Q: The target is the FDX-ACB domain of the phenylalanine--tRNA ligase beta subunit from Leptospira biflexa serovar Patoc.

Target sequence: SHFPQGQLDLSLIMNESDPTESFANLVKTLRIPELESVFVQTIFQGESVGEGKKSVTYRFILMSYDKTFTQDRFKELSDRLVETAKSNGYSLR

Starting antibody Fv, numbered sequentially along each chain: VH: EVQLVQSGAEVKKPGASVKVSCKASGYIFLAYATHWVRQAPGQGLEWIGGIALYFDTTKYRQKFQGRVTMTADTSTSTVYMELSSLRSEDTAVYYCARAQGLSLTASGFSALGVWGQGTLVTVSS VL: DVQVTQSPSSLSASVGDRVTITCRSSQSVPPGDPDNTLSWYLHKPGKAPQLLIYEVSKRASGVPDRFSGSGSGTDFTLTISSLQPEDFATYYCMQSYYGILTFGQGTKVEIK

In silico complex, binder last:
Amino acid sequence: SHFPQGQLDLSLIMNESDPTESFANLVKTLRIPELESVFVQTIFQGESVGEGKKSVTYRFILMSYDKTFTQDRFKELSDRLVETAKSNGYSLR
Amino acid sequence: EVQLVQSGAEVKKPGASVKVSCKASGYIFLAYATHWVRQAPGQGLEWIGGIALYFDTTKYRQKFQGRVTMTADTSTSTVYMELSSLRSEDTAVYYCARAQGLSLTASGFSALGVWGQGTLVTVSS
Amino acid sequence: DVQVTQSPSSLSASVGDRVTITCRSSQSVPPGDPDNTLSWYLHKPGKAPQLLIYEVSKRASGVPDRFSGSGSGTDFTLTISSLQPEDFATYYCMQSYYGILTFGQGTKVEIK
């Protein structure tokens, strides 16, 4: 890639009792070639998130090894991550 | 290497519109929100609005709602801010700025880490 | 709307002095909320603003360690531990509040 390697955050709302690693582990099973790592960056609870809920921010480290990381590819990966979250019952913050 | 380059200075009459461009390079354009901030002579910094490209979300300071439009062209990695019904009070230096990080959330807005060079817009009769 | 107020409006100080600028917001900034946070900027005449501090206390890349940010709730502070001649500038705090960005009025720091 001729672009700097990237960092992308995704914040999901879930029940405060939901395991935070579940989504990170699910994403790892997708075998995304550009995905170097995914981990929980921060967890937030407060009025803006709602009672009994938490906001979990997942950080994705993206690396391209042998070709330009295009805007189209970025959108494709982002769409896939967002849809994976939604199809597994998470809401985007 | 990460850069925001703005269009040149403009002179306008009251009642006209101005459209300022901000061309981005050195990063994945879709991945970041871009904001517009101005400074009128003798005044502080004033946020005008921002556009988060992934979700195609715009937010504007209420005082500009109805007079400002922010758009983007992903094929040229360029953000535009158009301000209509110009008044002498709109004389200012206009800056575009990129958010420091991106979250794929609807809010997608944070600290402003990369700034364009500024565009002077002068509104005079 | 979020109201953000800085104090003082201006100050004069000597090289080597410790300078403290305060920022107060009408909306609390909770720890760890990426969408509700506070940052500090430096602005010199004829130049674009420069990010100094983000997420209350984190220094941006390339910012000297004499700059530090602190605070919680509604009250925040930028400290310059030993003022240098190049620190002559106007300083702004800014709260990002769920997509709406609000700058303080600014604090002009003049070097004697």

All structures and binding outcomes here are predictions, with no measurements behind them.

Is heavy-chain Q100L a gain, a loss or neutral for binding?

A: Neutral, by prediction. Neither glutamine nor leucine at this CDR-H3 position keeps hold of the target, so the starting design remains the running best.

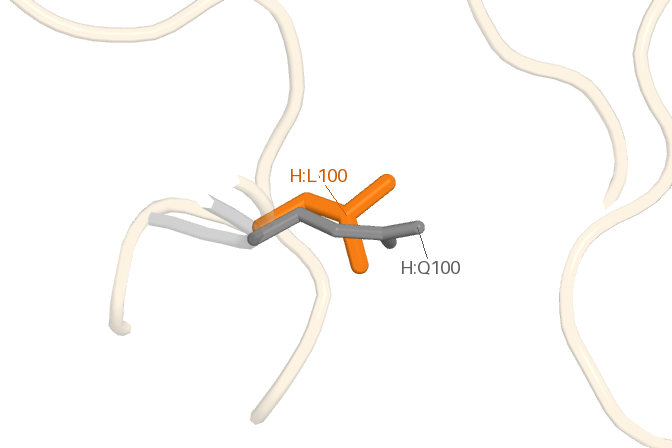
Heavy-chain Q100L, old side chain gray and new orange, with no target residue (blue in close-ups) near enough to draw. Dashes in these pictures mark polar contacts in a single prediction; the text goes by what most predictions agree on, which may be fewer bonds.

Q: Is heavy-chain Y27F predicted to strengthen or weaken binding?

A: Neither; predicted binding stays about the same. Neither ring at this CDR-H1 position makes a lasting target contact, so the hydroxyl seems dispensable.

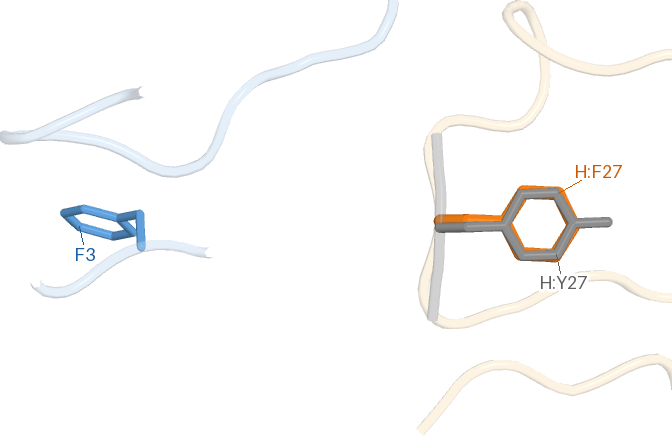
Heavy-chain Y27F with target F3.

Q: Is heavy-chain T105N with light-chain G32L/P34D/Y98Q better than, worse than or the same as the running best?

A: About the same in predicted binding. In CDR-H3, N105 trades target R93 for L10, S11 and L92. In CDR-L1, L32 rests on target T42, and D34 hydrogen-bonds to target S11, T42 and T57, where the old residues only grazed the surface. In CDR-L3, Q98 loses tyrosine's packing and hydrogen bond with target S48. Gains and losses may cancel, and none of the swaps is kept.

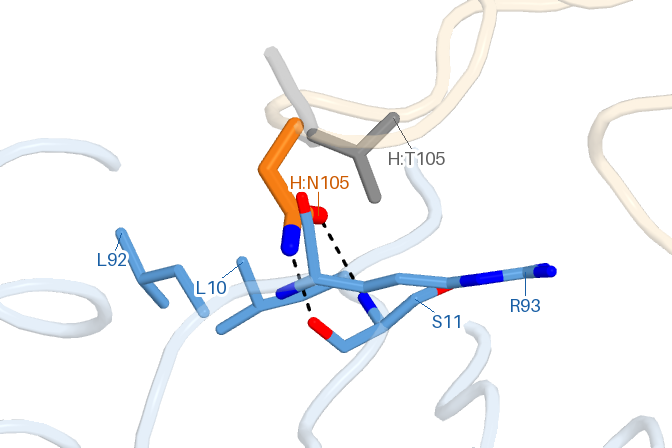
Heavy-chain T105N with target L10, S11, L92 and R93.

Q: What does heavy-chain L102M do to binding?

A: It strengthens predicted binding and becomes the running best. Both residues at this CDR-H3 position lie against target L8 and F74, although leucine's backbone hydrogen bond to target D9 is absent in this model. Flexible, unbranched methionine may fit that hydrophobic patch more comfortably.

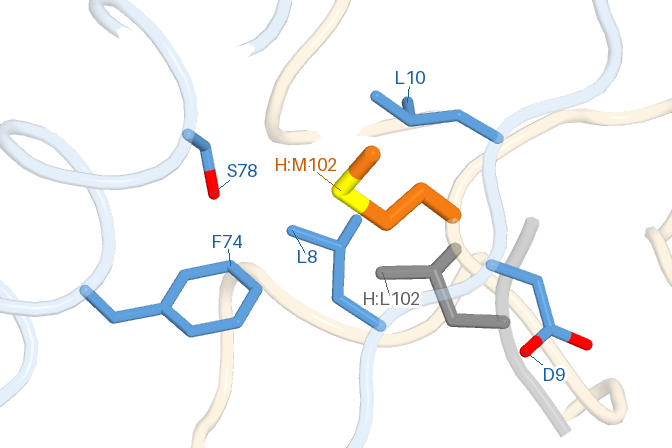
Heavy-chain L102M with target L8, D9, L10, F74 and S78.

Q: Does heavy-chain A31G/L53P/A99S with light-chain T37S weaken or strengthen the grip?

A: It probably weakens the modelled grip. In CDR-H1, G31 lacks the methyl group that sat on target F74. The other swapped positions have no stable target contact, but in CDR-H2, Y54 leaves target V82 and F55 leaves target L92. Proline might distort that loop, though no swap is isolated.

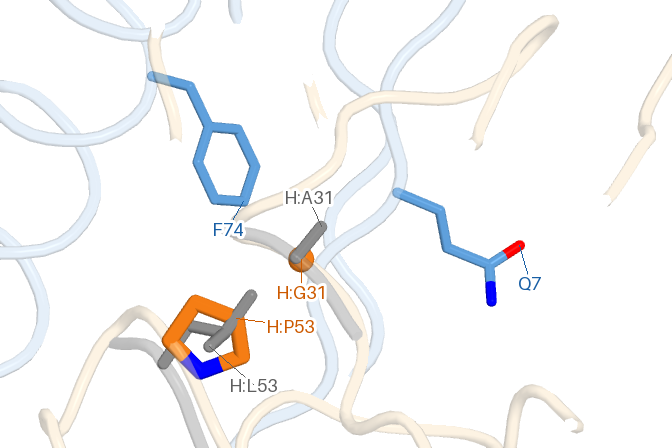
Heavy-chain A31G/L53P with target Q7 and F74.

Q: What would you anticipate from heavy-chain F29L?

A: Essentially no change in computed binding. Either side chain at this CDR-H1 position only brushes target Q71.

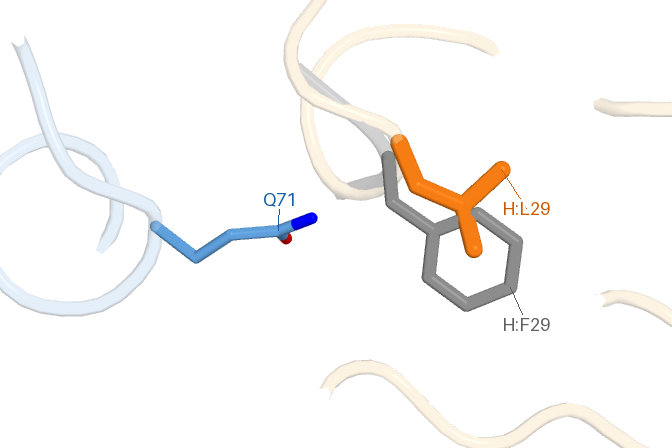
Heavy-chain F29L with target Q71.

Q: How would you label light-chain G32L alone: gain, loss or neutral?

A: Neutral, as predicted binding goes. Glycine skims target T42 and F44, and leucine merely skims those and I43, apparently burying little of its added bulk.

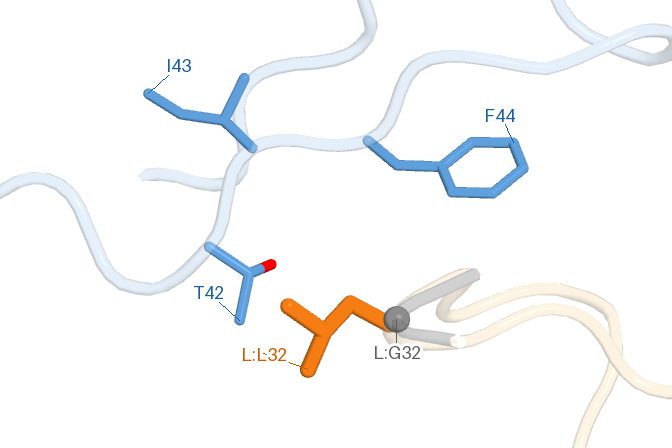
Light-chain G32L with target T42, I43 and F44.

Q: Is light-chain P30M expected to strengthen or weaken binding?

A: Neither; expected binding holds level. In CDR-L1, methionine leans on target F44 just as proline does. Elsewhere, that loop gains contacts with target T42, while light-chain Y98 loses its hydrogen bond to target S48.

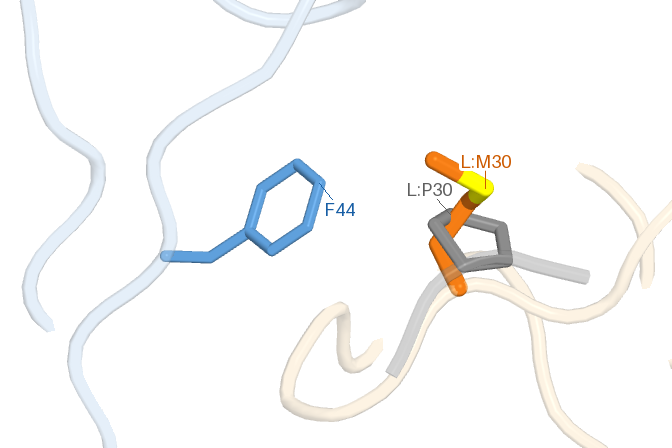
Light-chain P30M with target F44.

Q: Is light-chain D33E better, worse or the same?

A: Worse, by prediction. Glutamate retains aspartate's contacts with target F44 and S48 and its salt bridge to target R93. However, it also presses against R93, and its CDR-L1 neighbour D35 loses its own packing and salt bridge there. The longer side chain may crowd out the second acid.

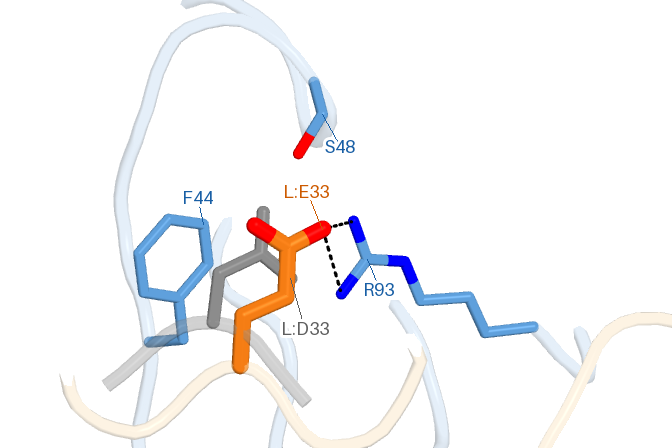
Light-chain D33E with target F44, S48 and R93.

Q: What does heavy-chain F29S/L30N/Y54R/M102W do?

A: It greatly weakens predicted binding. In the running best, heavy-chain L30 covers target F74 and K75, heavy-chain Y54 lies on target S78 and V82 and hydrogen-bonds to D79, and heavy-chain M102 meets target L8 and F74. Replacing them together plausibly dismantles the hold on the target helix. The variant cannot be placed reliably, so its contacts are unknown, and no single swap can be blamed.

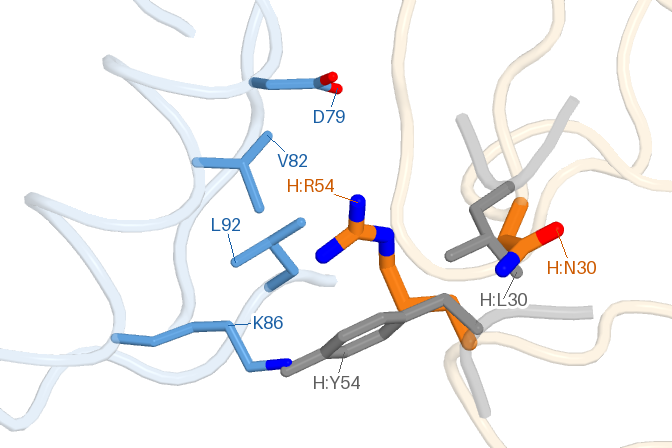
Heavy-chain Y54R/L30N, with the old binder laid onto the new pose, and target D79, V82, K86 and L92.

Q: Does heavy-chain F55R loosen or tighten the grip?

A: It tightens the modelled grip and joins M102 in the running best. Arginine at this CDR-H2 position rests on target L92, as phenylalanine does, and light-chain D35 loses its packing against target R93. These contacts do not explain the gain.

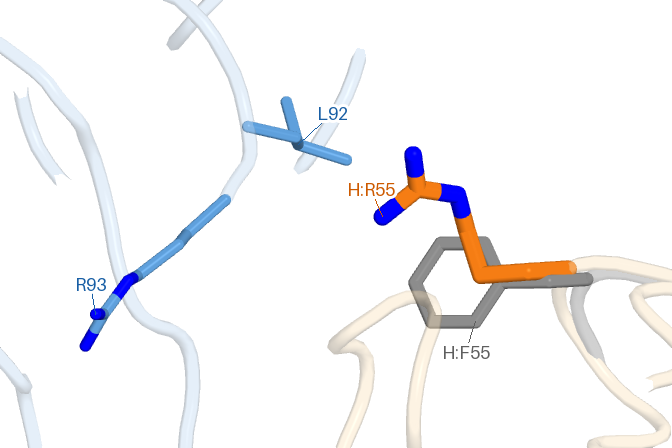
Heavy-chain F55R with target L92 and R93.

Q: What would you expect from heavy-chain A31G/L53P/R55F with light-chain N36S?

A: A decline in predicted binding. Heavy-chain G31 scarcely reaches target F74, and the restored F55 lacks arginine's contact with target L92. Heavy-chain 53 and light-chain 36 have no steady contact before or after. Heavy-chain Y54 again leaves target V82, which fits proline disturbing CDR-H2 without proving it.

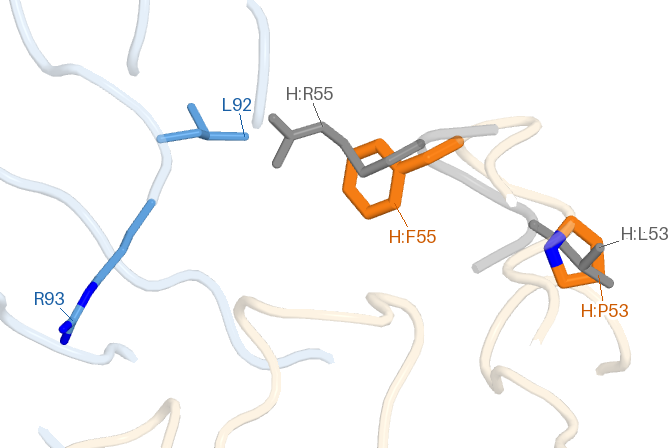
Heavy-chain R55F/L53P with target L92 and R93.

Q: Is heavy-chain F29L/R55F/M102G/S103V a gain, a loss or neutral?

A: Probably a loss in computed binding. In the running best, heavy-chain M102 lies along target G6, Q7 and L8 and has a backbone hydrogen bond to target D9. Glycine keeps none of this, and heavy-chain L104 also loses its backbone bond to D9. Among the other swapped residues, L29 still grazes target Q71, F55 hardly meets target L92, and V103 has no lasting contact. Losing methionine is a plausible cause, but the swaps come together.

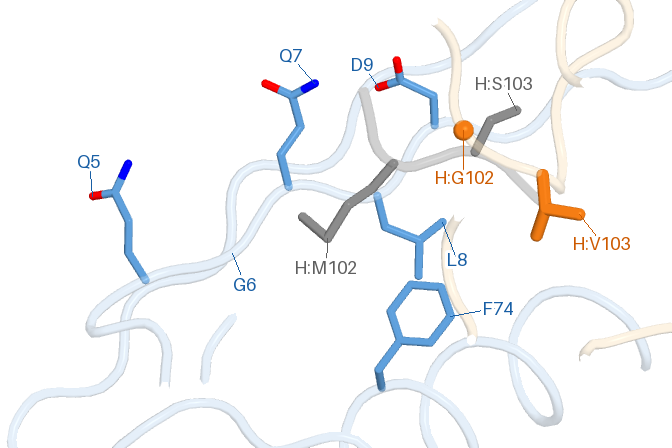
Heavy-chain M102G/S103V with target G6, Q7, L8, D9 and F74.

Q: Is heavy-chain M102K predicted to strengthen or weaken binding?

A: Predicted to weaken it. Methionine's close fit along the target strand and its bond to target D9 give way to glancing contacts. Lysine is also long and flexible, but its charge probably suits the patch at target L8 and F74 poorly.

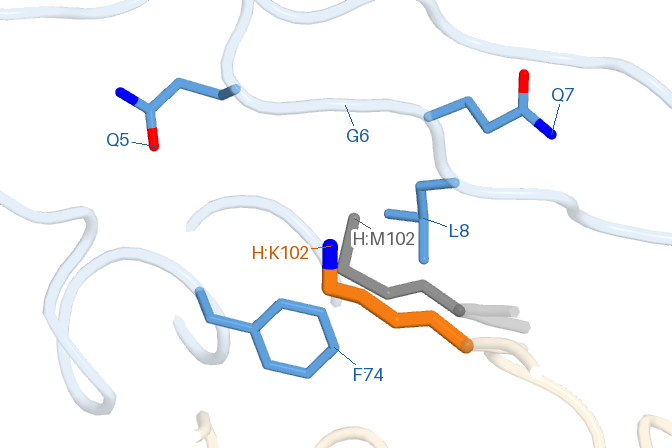
Heavy-chain M102K with target G6, Q7, L8 and F74.

Q: Is heavy-chain M102N better than, worse than or level with the running best?

A: Probably worse for predicted binding. Asparagine still meets target L8 and hydrogen-bonds to the backbone of target Q7, but gives up packing on G6 and Q7 and the bond to D9. A short polar side chain seems to cover this patch less well.

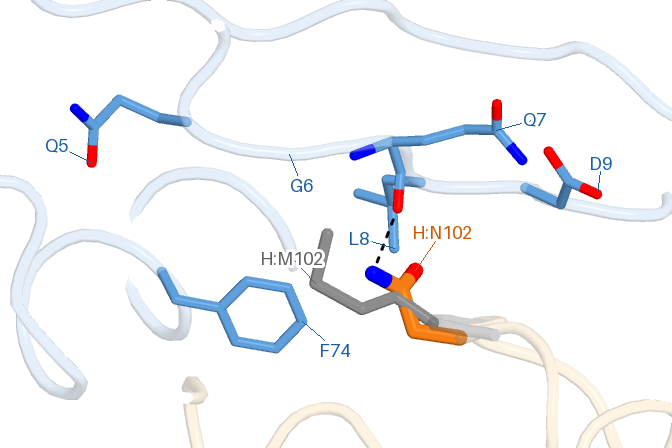
Heavy-chain M102N with target G6, Q7, L8, D9 and F74.

Q: What does heavy-chain A31G/R55F/A99S/A106I do to binding?

A: It slightly strengthens predicted binding, and all four swaps enter the running best. F55 touches target V82 as well as L92, while G31 eases off target F74. In CDR-H3, S99 stays out of steady contact and I106 gives up alanine's faint touch on target R93.

Elsewhere, heavy-chain M102 gains packing on target F74, heavy-chain F109 on target D9, and light-chain D35 on target R93, while heavy-chain L104 loses its backbone bond to D9. Broader packing may account for the small gain, but no one swap earns the credit.

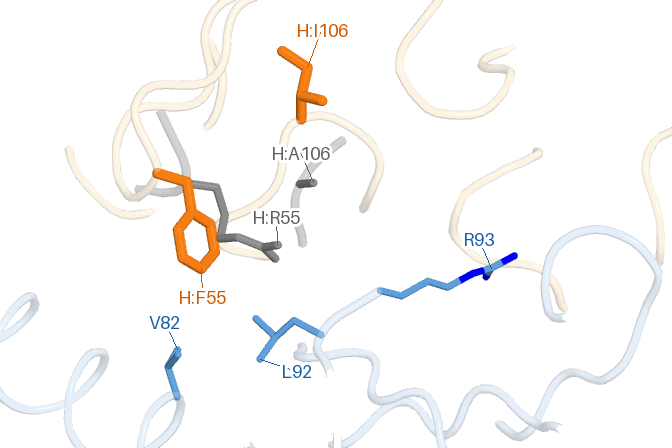
Heavy-chain R55F/A106I with target V82, L92 and R93.

Q: Does heavy-chain S103V weaken or strengthen the grip?

A: Neither; the modelled grip is essentially unchanged, so serine stays. Valine settles on target D9, which serine only brushes. Heavy-chain L104 regains its backbone bond to D9 but leaves target L10, and heavy-chain F109 leaves D9, so the changes may offset each other.

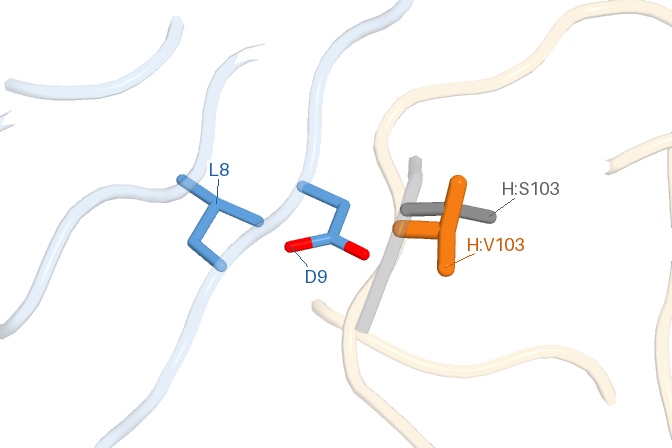
Heavy-chain S103V with target L8 and D9.

Q: Which design is best overall?

A: The one carrying heavy-chain A31G/A99S/L102M/A106I, with heavy-chain F55 restored and the light chain unchanged. It is predicted to bind far better than the start, and its interface is modelled with confidence.

Final sequence: VH: EVQLVQSGAEVKKPGASVKVSCKASGYIFLGYATHWVRQAPGQGLEWIGGIALYFDTTKYRQKFQGRVTMTADTSTSTVYMELSSLRSEDTAVYYCARSQGMSLTISGFSALGVWGQGTLVTVSS VL: DVQVTQSPSSLSASVGDRVTITCRSSQSVPPGDPDNTLSWYLHKPGKAPQLLIYEVSKRASGVPDRFSGSGSGTDFTLTISSLQPEDFATYYCMQSYYGILTFGQGTKVEIK

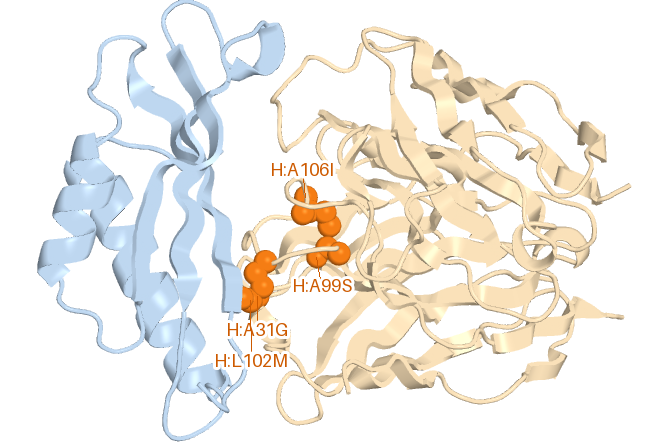
The whole final complex, target pale blue and binder pale orange, with side chains that differ from the start as orange spheres.

Q: What does this target want from a binder?

A: The predictions favor nonpolar CDR-H3 side chains over target L8, L10 and F74. Heavy-chain 102 gives the clearest evidence: methionine beats leucine, lysine and probably asparagine. Heavy-chain L104 shares that surface, and heavy-chain I28 and L30 also cover F74, though none is varied alone.

In CDR-H2, Y54 offers a ring to the target helix and hydrogen bonds to target D79. Heavy-chain 55 can meet target L92 with arginine or phenylalanine: arginine wins as a single swap, while phenylalanine returns alongside other changes.

On the light chain, the predictions favor aspartates at 33 and 35, both paired with target R93, and accept proline or methionine at 30 against target F44.

They argue against lengthening light-chain D33, putting a charged or short polar residue at heavy-chain 102, or replacing several helix-facing residues at once. Proline at heavy-chain 53 is suspect, though seen only in combinations. Extra contacts at the rim do not by themselves promise stronger predicted binding.